The target was protein TusB from Candidatus Erwinia haradaeae.

Target sequence: MLHTISRSPFYCDFPAILRLMSAGDDVLLLEDGVLSAIQGAETLKGLLNIMISLYILKEDLIARGLLIYISPQAQVISYDGFIELKIQHAQQISW

Starting minibinder sequence: SNMTLEDRKREFFRILRDFERDVARAEREGGPGARARKRRLHRRFMRLIRALRERYLRAQANQ

Here is the predicted structure of the unmutated complex.
């Protein structure tokens, strides 16, 4: 399953979102959702504890000046990579 | 250039830690204005990291 997160983890009930994820799911961070993957942040610890694959759109990191702060445990992807990821999943949830 | 990349990263994480502490405090205090307080904290955080980026870029330009 693909989870797309476009809201800041500090604006939404992020723990509730995490409870709906399962090991082996893919998680894609877009827009302000990219704040979830800053290295050392508690939100990143929450994501990594679930054994998911974490992807972040490069364009949204660049727009926010965040690229240099992102954990190496997340995959930074291009827009083409984003399209490929969405094509690979029959079931998707947007948060 | 008297601001290194290491200086920028150190300051960024200081700003982040302060932001996380302030958000946690807003959550603990709760009440009818808690969401608005978190939104203001979030906007301030984004302004500070933009300002930090701008300071770094100016220092690199050595202008």
């Amino acid at each position: 399953m693909l989870h797309t997160i476009s809201r800041s983890p500090f604006y939404c009930d992020f723990p509730a979102i995490l409870r709906l994820m399962s090991a082996g799911d893919d998680v894609l961070l877009l827009e302000d959702g990219v704040l979830s993957a800053i290295q050392g942040a508690e939100t990143l610890k929450g994501l990594l504890n679930i054994m998911i694959s974490l992807y972040i759109l490069k364009e949204d990191l660049i727009a926010r000046g965040l690229l240099i702060y992102i954990s190496p445990q997340a995959q930074v992807i291009s827009y083409d990579g984003f399209i490929e990821l969405k094509i690979q999943h029959a079931q998707q949830i947007s948060w | 250039s008297n601001m290194t990349l290491e200086d920028r990263k150190r300051e960024f994480f200081r700003i982040l830690r302060d932001f996380e502490r302030d958000v946690a405090r807003a959550e603990r205090e709760g009440g009818p204005g808690a969401r608005a307080r978190k939104r203001r904290l979030h906007r301030r955080f984004m302004r500070l990291i933009r300002a930090l980026r701008e300071r770094y870029l100016r220092a690199q330009a050595n202008q």

All structures and binding outcomes described here were computed, and none was measured.

## Trial 1: Position 16

Leu16Met, in the binder's first helix, came out ahead of the starting design in the prediction. Leucine had only grazed target Ile38, whereas methionine rested against both Ile38 and the loop residue Phe10. The longer, flexible side chain probably bridged these hydrophobic groups more effectively. This variant became the current lead.

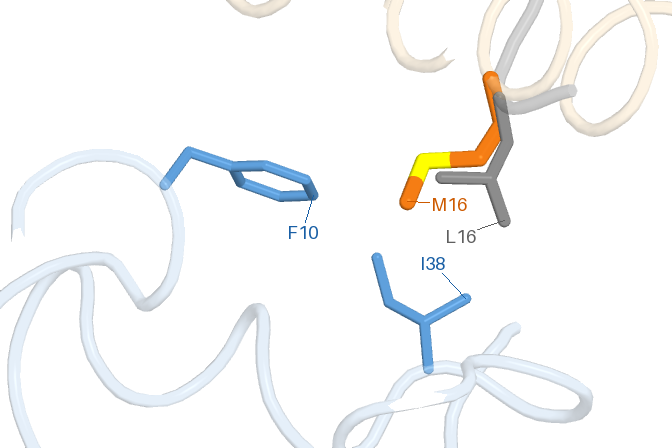
Leu16Met beside target Phe10 and Ile38, with the old side chain in gray, the new one in orange and target residues in blue. In every panel, a dashed line is a polar contact in that particular model; the discussion ignores those that don't recur across predictions.

## Trial 2: Position 42

His42Gln, in the second helix, was level with the current lead by the score. Glutamine kept histidine's hydrogen bond to target Ser8 and its contacts with Tyr11 and Leu35. It added a hydrogen bond to target Asp32 but gave up contact with Phe10, changes that may have offset each other. The substitution was not retained.

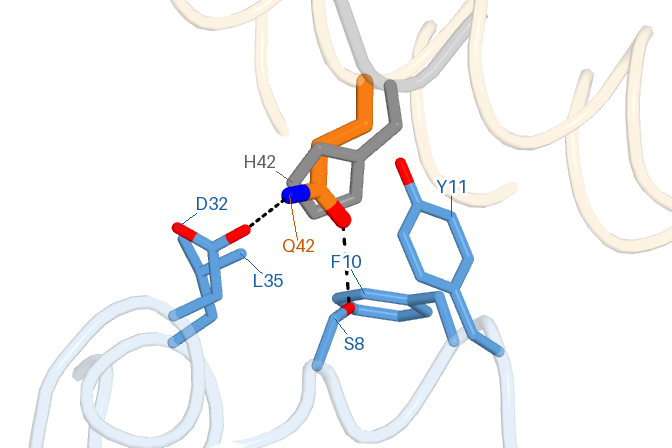
His42Gln with target Ser8, Phe10, Tyr11, Asp32 and Leu35.

## Trial 3: Positions 16, 23 and 53

Met16Phe + Val23Asn + Arg53Asn was superior by the score and became the current lead. Phe16 extended methionine's contacts with target Phe10 and Ile38 to include Ala41. Asn23 lay more closely against Phe10 than valine had, while position 53 remained peripheral. Binder Glu20 also gained a hydrogen bond to the backbone of target Glu42. Fuller hydrophobic packing by the ring was a plausible cause, although this trial could not separate the substitutions.

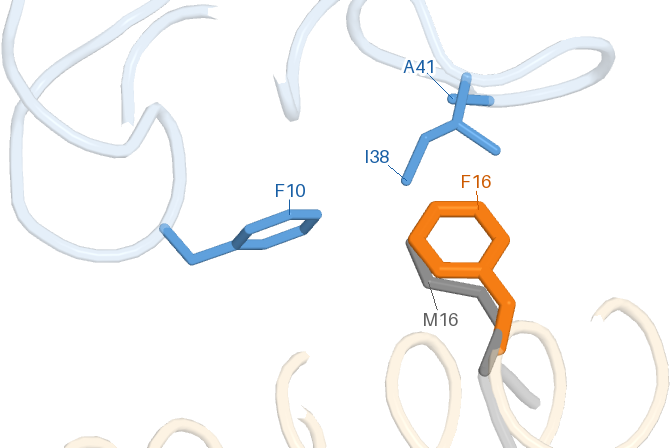
Met16Phe with target Phe10, Ile38 and Ala41.

## Trial 4: Positions 8, 16 and 46

Arg8Tyr + Phe16Leu + Met46Ile fell far behind in the prediction and was discarded. No reliable binding arrangement emerged. In the current lead, Arg8 had lain against target Ile68 and hydrogen-bonded to Tyr69, Phe16 had spanned Phe10, Ile38 and Ala41, and Met46 had met Leu35 and Arg64. Disturbing these separate supports together may have been too much, but none could be singled out.

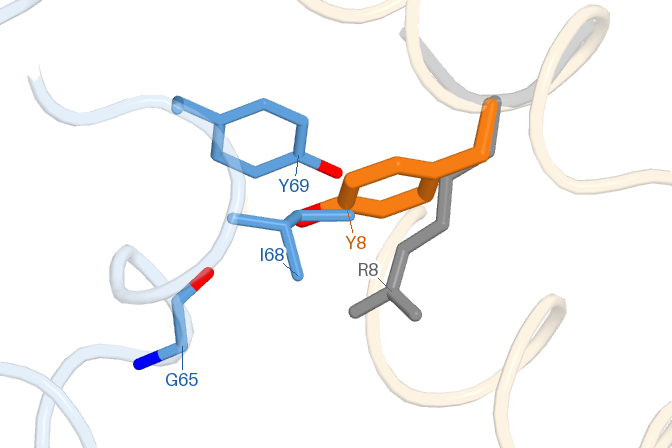
Arg8Tyr laid onto the earlier design's pose, with target Gly65, Ile68 and Tyr69.

## Trial 5: Positions 12, 13 and 20

Phe12Ile + Phe13Ser + Glu20Ala was greatly inferior by the score and was rejected. The variant could not be placed confidently on the target. It lacked the Phe12 ring that had met target Ile38, Leu66 and Tyr69, the Phe13 ring beside Gln39 and Tyr69, and the carboxylate that had bonded to the Glu42 backbone. The smaller replacements presumably left too little complementary surface.

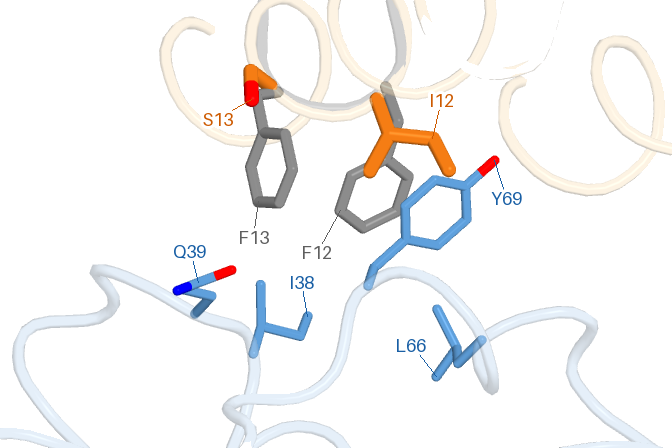
Phe12Ile + Phe13Ser laid onto the earlier design's pose, with target Ile38, Gln39, Leu66 and Tyr69.

## Trial 6: Position 13

Phe13Met left the prediction essentially unchanged, and the current lead stood. Where phenylalanine had contacted target Gln39 and Tyr69, methionine only brushed Gln39 and Gly40. Binder Arg8, however, now leaned against Tyr69, and Asn53 bonded to the backbone of target Gly65. The ring seemed dispensable, perhaps because other contacts compensated.

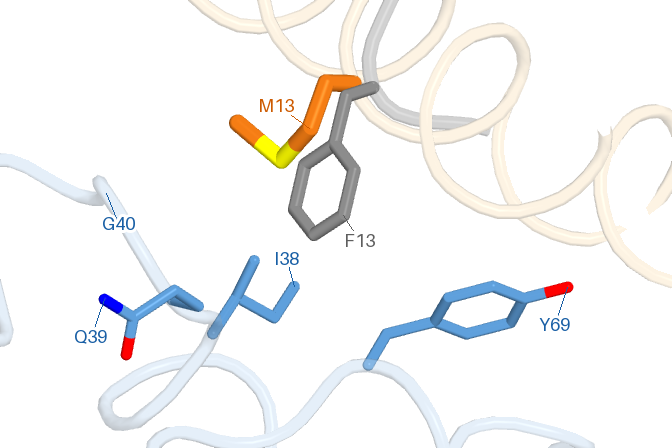
Phe13Met with target Ile38, Gln39, Gly40 and Tyr69.

## Trial 7: Positions 9, 12 and 42

With Lys9Gln + Phe12Trp + His42Phe, the design came out far behind in the prediction and was dropped. Its position on the target was uncertain. Lys9 had previously run alongside target Ile68 and Tyr69. Tryptophan may have crowded the hydrophobic site occupied by Phe12, and phenylalanine could not reproduce the hydrogen bond from His42 to target Ser8. Their separate effects remained unresolved.

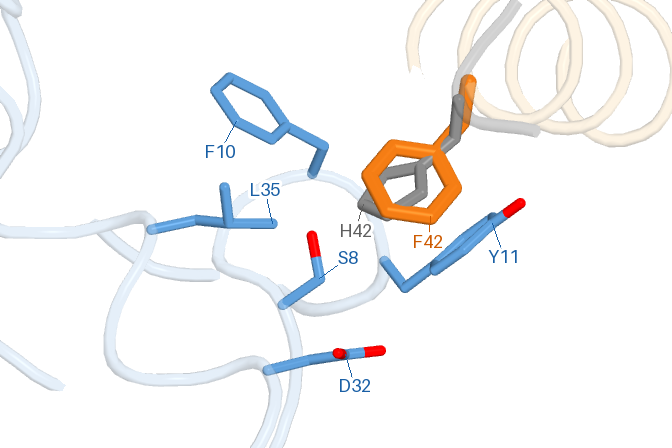
His42Phe with target Ser8, Phe10, Tyr11, Asp32 and Leu35.

## Trial 8: Positions 19, 45 and 49

Phe19Tyr + Phe45Trp + Ile49Val proved far inferior by the score and was not kept. Tyr19 still met target Phe10, and Val49, like isoleucine, only skimmed Arg64, Gly65 and Leu66. Trp45 pressed more closely against target Leu35 and Ile38, but binder His42 lost its hydrogen bond to Ser8 and its contact with Phe10. The bulkier indole may have displaced the neighboring interactions, although it was not tested alone.

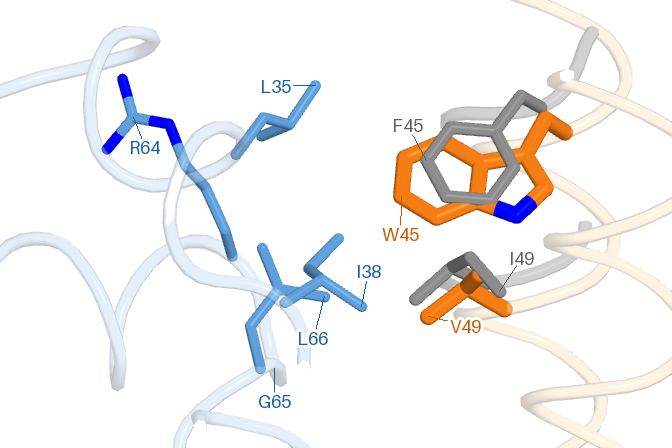
Phe45Trp + Ile49Val with target Leu35, Ile38, Arg64, Gly65 and Leu66.

## Trial 9: Position 35

Arg35Gln came out even with the current lead in the prediction and was set aside. Neither side chain made lasting contact with the target, which was consistent with the indifference to removing this second-helix charge.

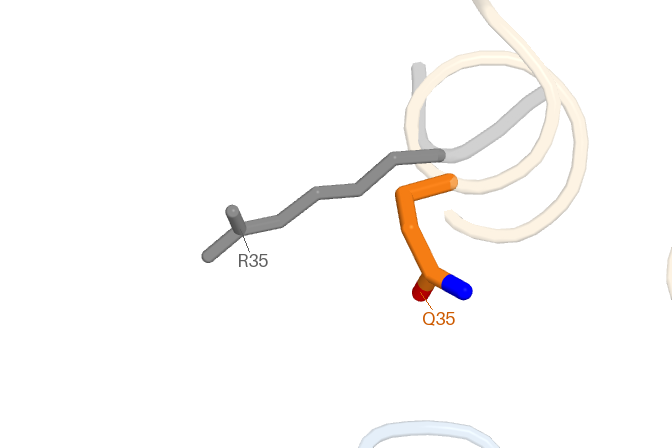
Arg35Gln, with no target residue close enough to be drawn.

## Trial 10: Positions 14, 35, 42 and 57

Arg14Gln + Arg35Gln + His42Gln + Leu57Glu came out ahead in the prediction and became the current lead. Gln42 again bonded to target Ser8 and Asp32, and Gln35 now bonded to the Tyr11 backbone. Binder Asn23 gained a hydrogen bond to the Phe10 backbone, and binder Lys38 settled against Tyr11. Positions 14 and 57 stayed clear of the target.

Because neither Arg35Gln nor His42Gln had helped alone, the gain apparently depended on the combination or on the substitutions outside the interface. A better hold on the target's Ser8 to Tyr11 loop was one possible explanation, and the binder's lower positive charge another.

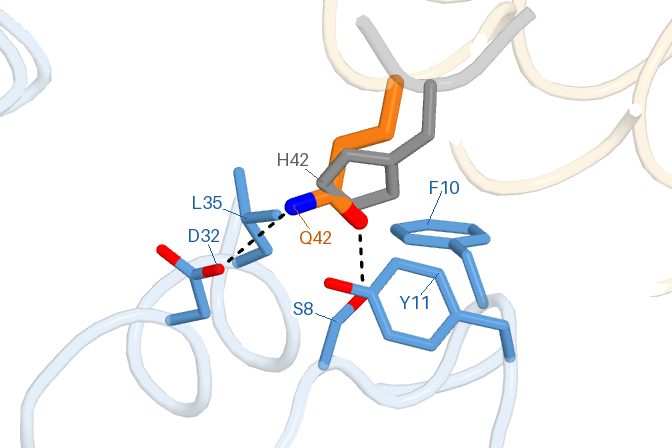
His42Gln with target Ser8, Phe10, Tyr11, Asp32 and Leu35.

## Trial 11: Positions 16, 39, 42 and 45

Phe16Val + Arg39Glu + Gln42Arg + Phe45Asp was inferior by a wide margin in the score and was abandoned. No dependable complex was predicted. Valine offered far less hydrophobic surface than Phe16, glutamate reversed a charge beside target Tyr11, and arginine may have been too long for the site at Ser8 and Asp32. Aspartate put a charge where Phe45 had met target Ile38. Any of these could have contributed.

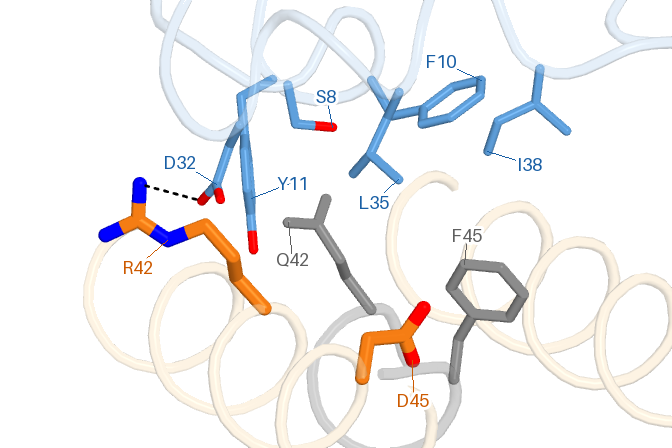
Gln42Arg + Phe45Asp with target Ser8, Phe10, Tyr11, Asp32, Leu35 and Ile38.

## Trial 12: Position 39

Arg39Ile was comparable to the current lead by the score and was not adopted. Both side chains rested against target Tyr11, suggesting that this contact relied on their hydrocarbon portions and did not require a positive charge.

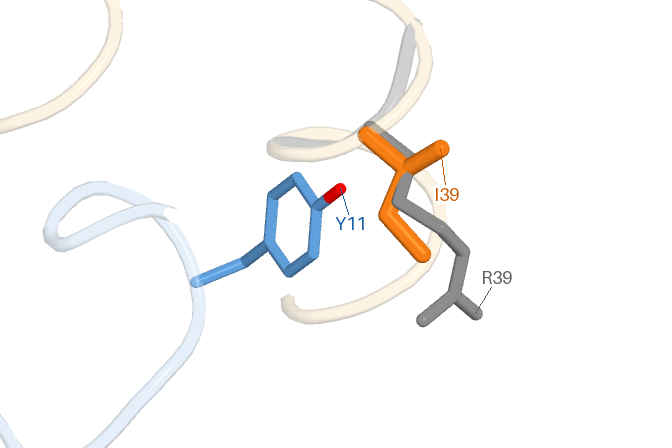
Arg39Ile beside target Tyr11.

## Trial 13: Positions 35, 42 and 52

The prediction placed Gln35Met + Gln42Tyr + Leu52Phe behind the current lead, which was kept. Met35 lost the hydrogen bond to the backbone of target Tyr11. Tyr42 reached target Phe10 and still bonded to Asp32, but no longer to Ser8, while position 52 remained at the fringe of Tyr69. Binder Asn23 also parted from Phe10. Poorer hydrogen bonding along this loop may have outweighed the added aromatic contact.

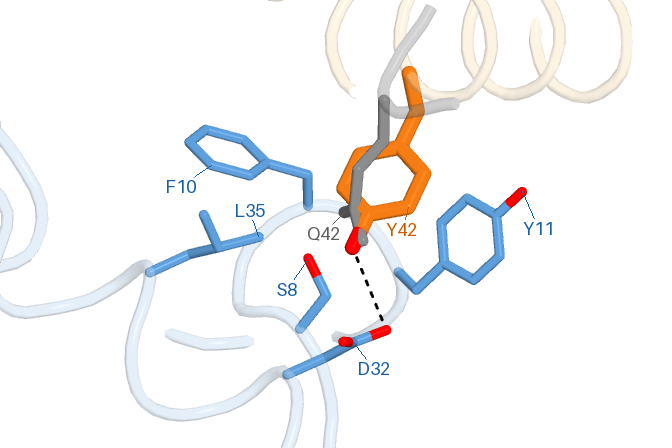
Gln42Tyr with target Ser8, Phe10, Tyr11, Asp32 and Leu35.

## Trial 14: Position 45

Phe45Leu made little difference to the prediction and was not carried forward. Leucine gave up the ring's contact with target Ile38 and only grazed Leu35, while binder Ile49 moved against target Leu66, possibly compensating. Binder Asn23 and Gln35 both lost their hydrogen bonds to the target backbone, suggesting that these were not essential.

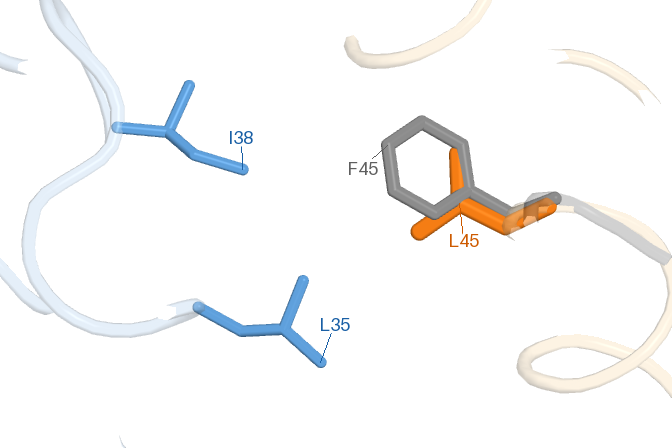
Phe45Leu with target Leu35 and Ile38.

## Trial 15: Position 12

Phe12Tyr came out far behind in the prediction and was rejected. Tyrosine still met target Ile38 and Tyr69 but lost Leu66. Binder Lys9 and Phe13 both separated from Tyr69, and Asn23 lost its bond to the Phe10 backbone. The added hydroxyl probably could not be accommodated in a snug hydrophobic site, shifting the first helix. This agreed with the large setbacks of the variants containing isoleucine or tryptophan here.

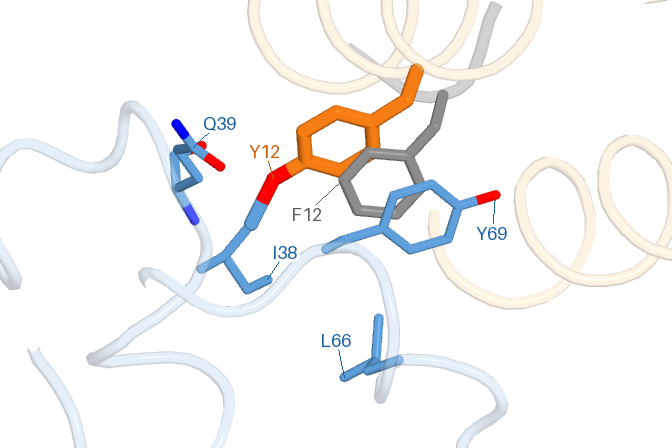
Phe12Tyr with target Ile38, Gln39, Leu66 and Tyr69.

## Trial 16: Position 23

By the score, Asn23Ser was on a par with the current lead, so asparagine stayed. Serine maintained contact with target Phe10 without bonding to its backbone, and binder Glu20 also came to rest against Phe10. The hydrogen bond again appeared expendable.

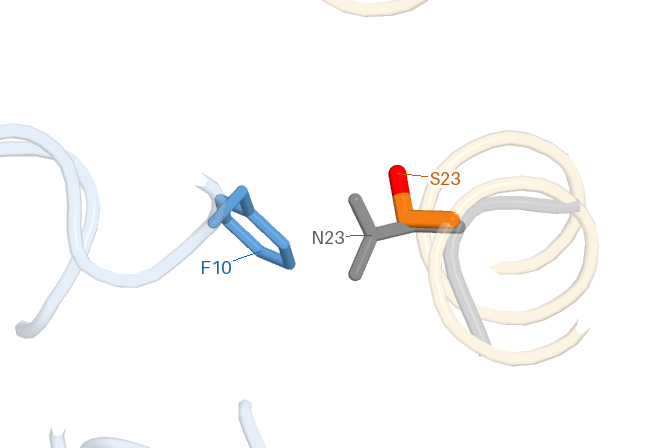
Asn23Ser beside target Phe10.

## Trial 17: Position 35

Gln35Glu came out neither ahead nor behind in the prediction and was not retained. Glutamate, which lacks glutamine's hydrogen-bond donor, lost the bond to the backbone of target Tyr11 and stayed only loosely in contact. That bond seemed to contribute little on its own.

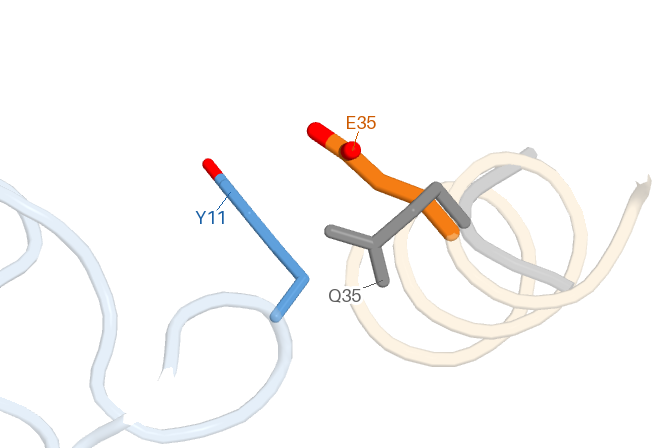
Gln35Glu beside target Tyr11.

## Trial 18: Position 16

Phe16Met was inferior by the score, and phenylalanine was kept. Methionine held on to target Ile38 but lost Phe10 and Ala41. Binder Phe13 left target Tyr69, and Glu20 and Asn23 lost their hydrogen bonds to the target backbone. This isolated reversal supported a role for Phe16 in the gain of trial 3, probably because the broad, rigid ring filled the site and steadied its neighbors.

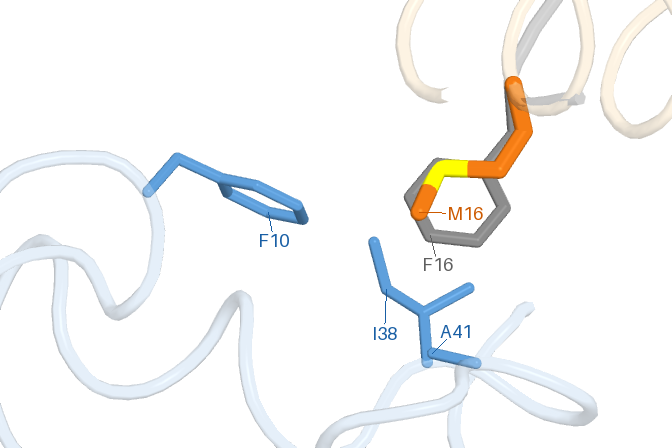
Phe16Met with target Phe10, Ile38 and Ala41.

## What the predictions favored

The best design was that of trial 10, which carried Arg14Gln + Leu16Phe + Val23Asn + Arg35Gln + His42Gln + Arg53Asn + Leu57Glu relative to the start. It came out far ahead of the starting design in the prediction, with a confidently modelled interface.

Final sequence: SNMTLEDRKREFFQIFRDFERDNARAEREGGPGAQARKRRLQRRFMRLIRALNERYERAQANQ

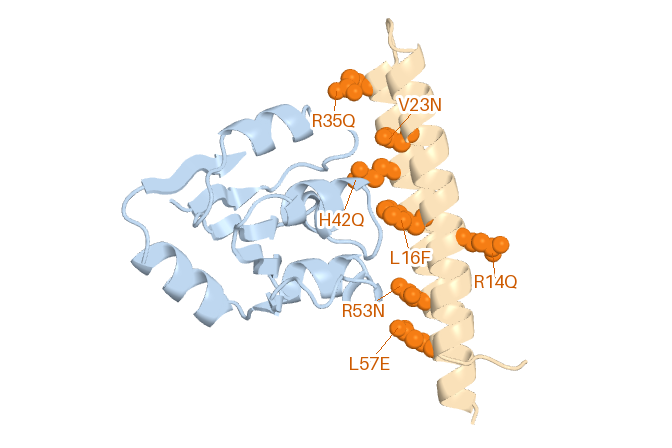
The final complex, with the target in pale blue, the binder in pale orange and side chains that differ from the start as orange spheres.

The predictions favored a hydrophobic center on the binder's first helix, with Phe12 against target Ile38, Leu66 and Tyr69, and Phe16 across Phe10, Ile38 and Ala41. At position 16, phenylalanine was preferred to methionine, and methionine to leucine. On the second helix, they favored a moderately sized polar residue at position 42, glutamine or histidine, able to hydrogen-bond to target Ser8. Binder Arg8, Lys9, Phe19, Glu20 and Met46 supplied surrounding contacts, although none was tested alone.

Other binder positions were more permissive. Phenylalanine or methionine served at 13, asparagine or serine at 23, arginine or isoleucine at 39, and phenylalanine or leucine at 45, while position 35 tolerated either charge or none. The clearest changes to avoid were adding a hydroxyl to Phe12 and giving up the ring at 16. Evidence from combined substitutions also argued, less firmly, against aromatic residues or arginine at 42 and against tryptophan or aspartate at 45.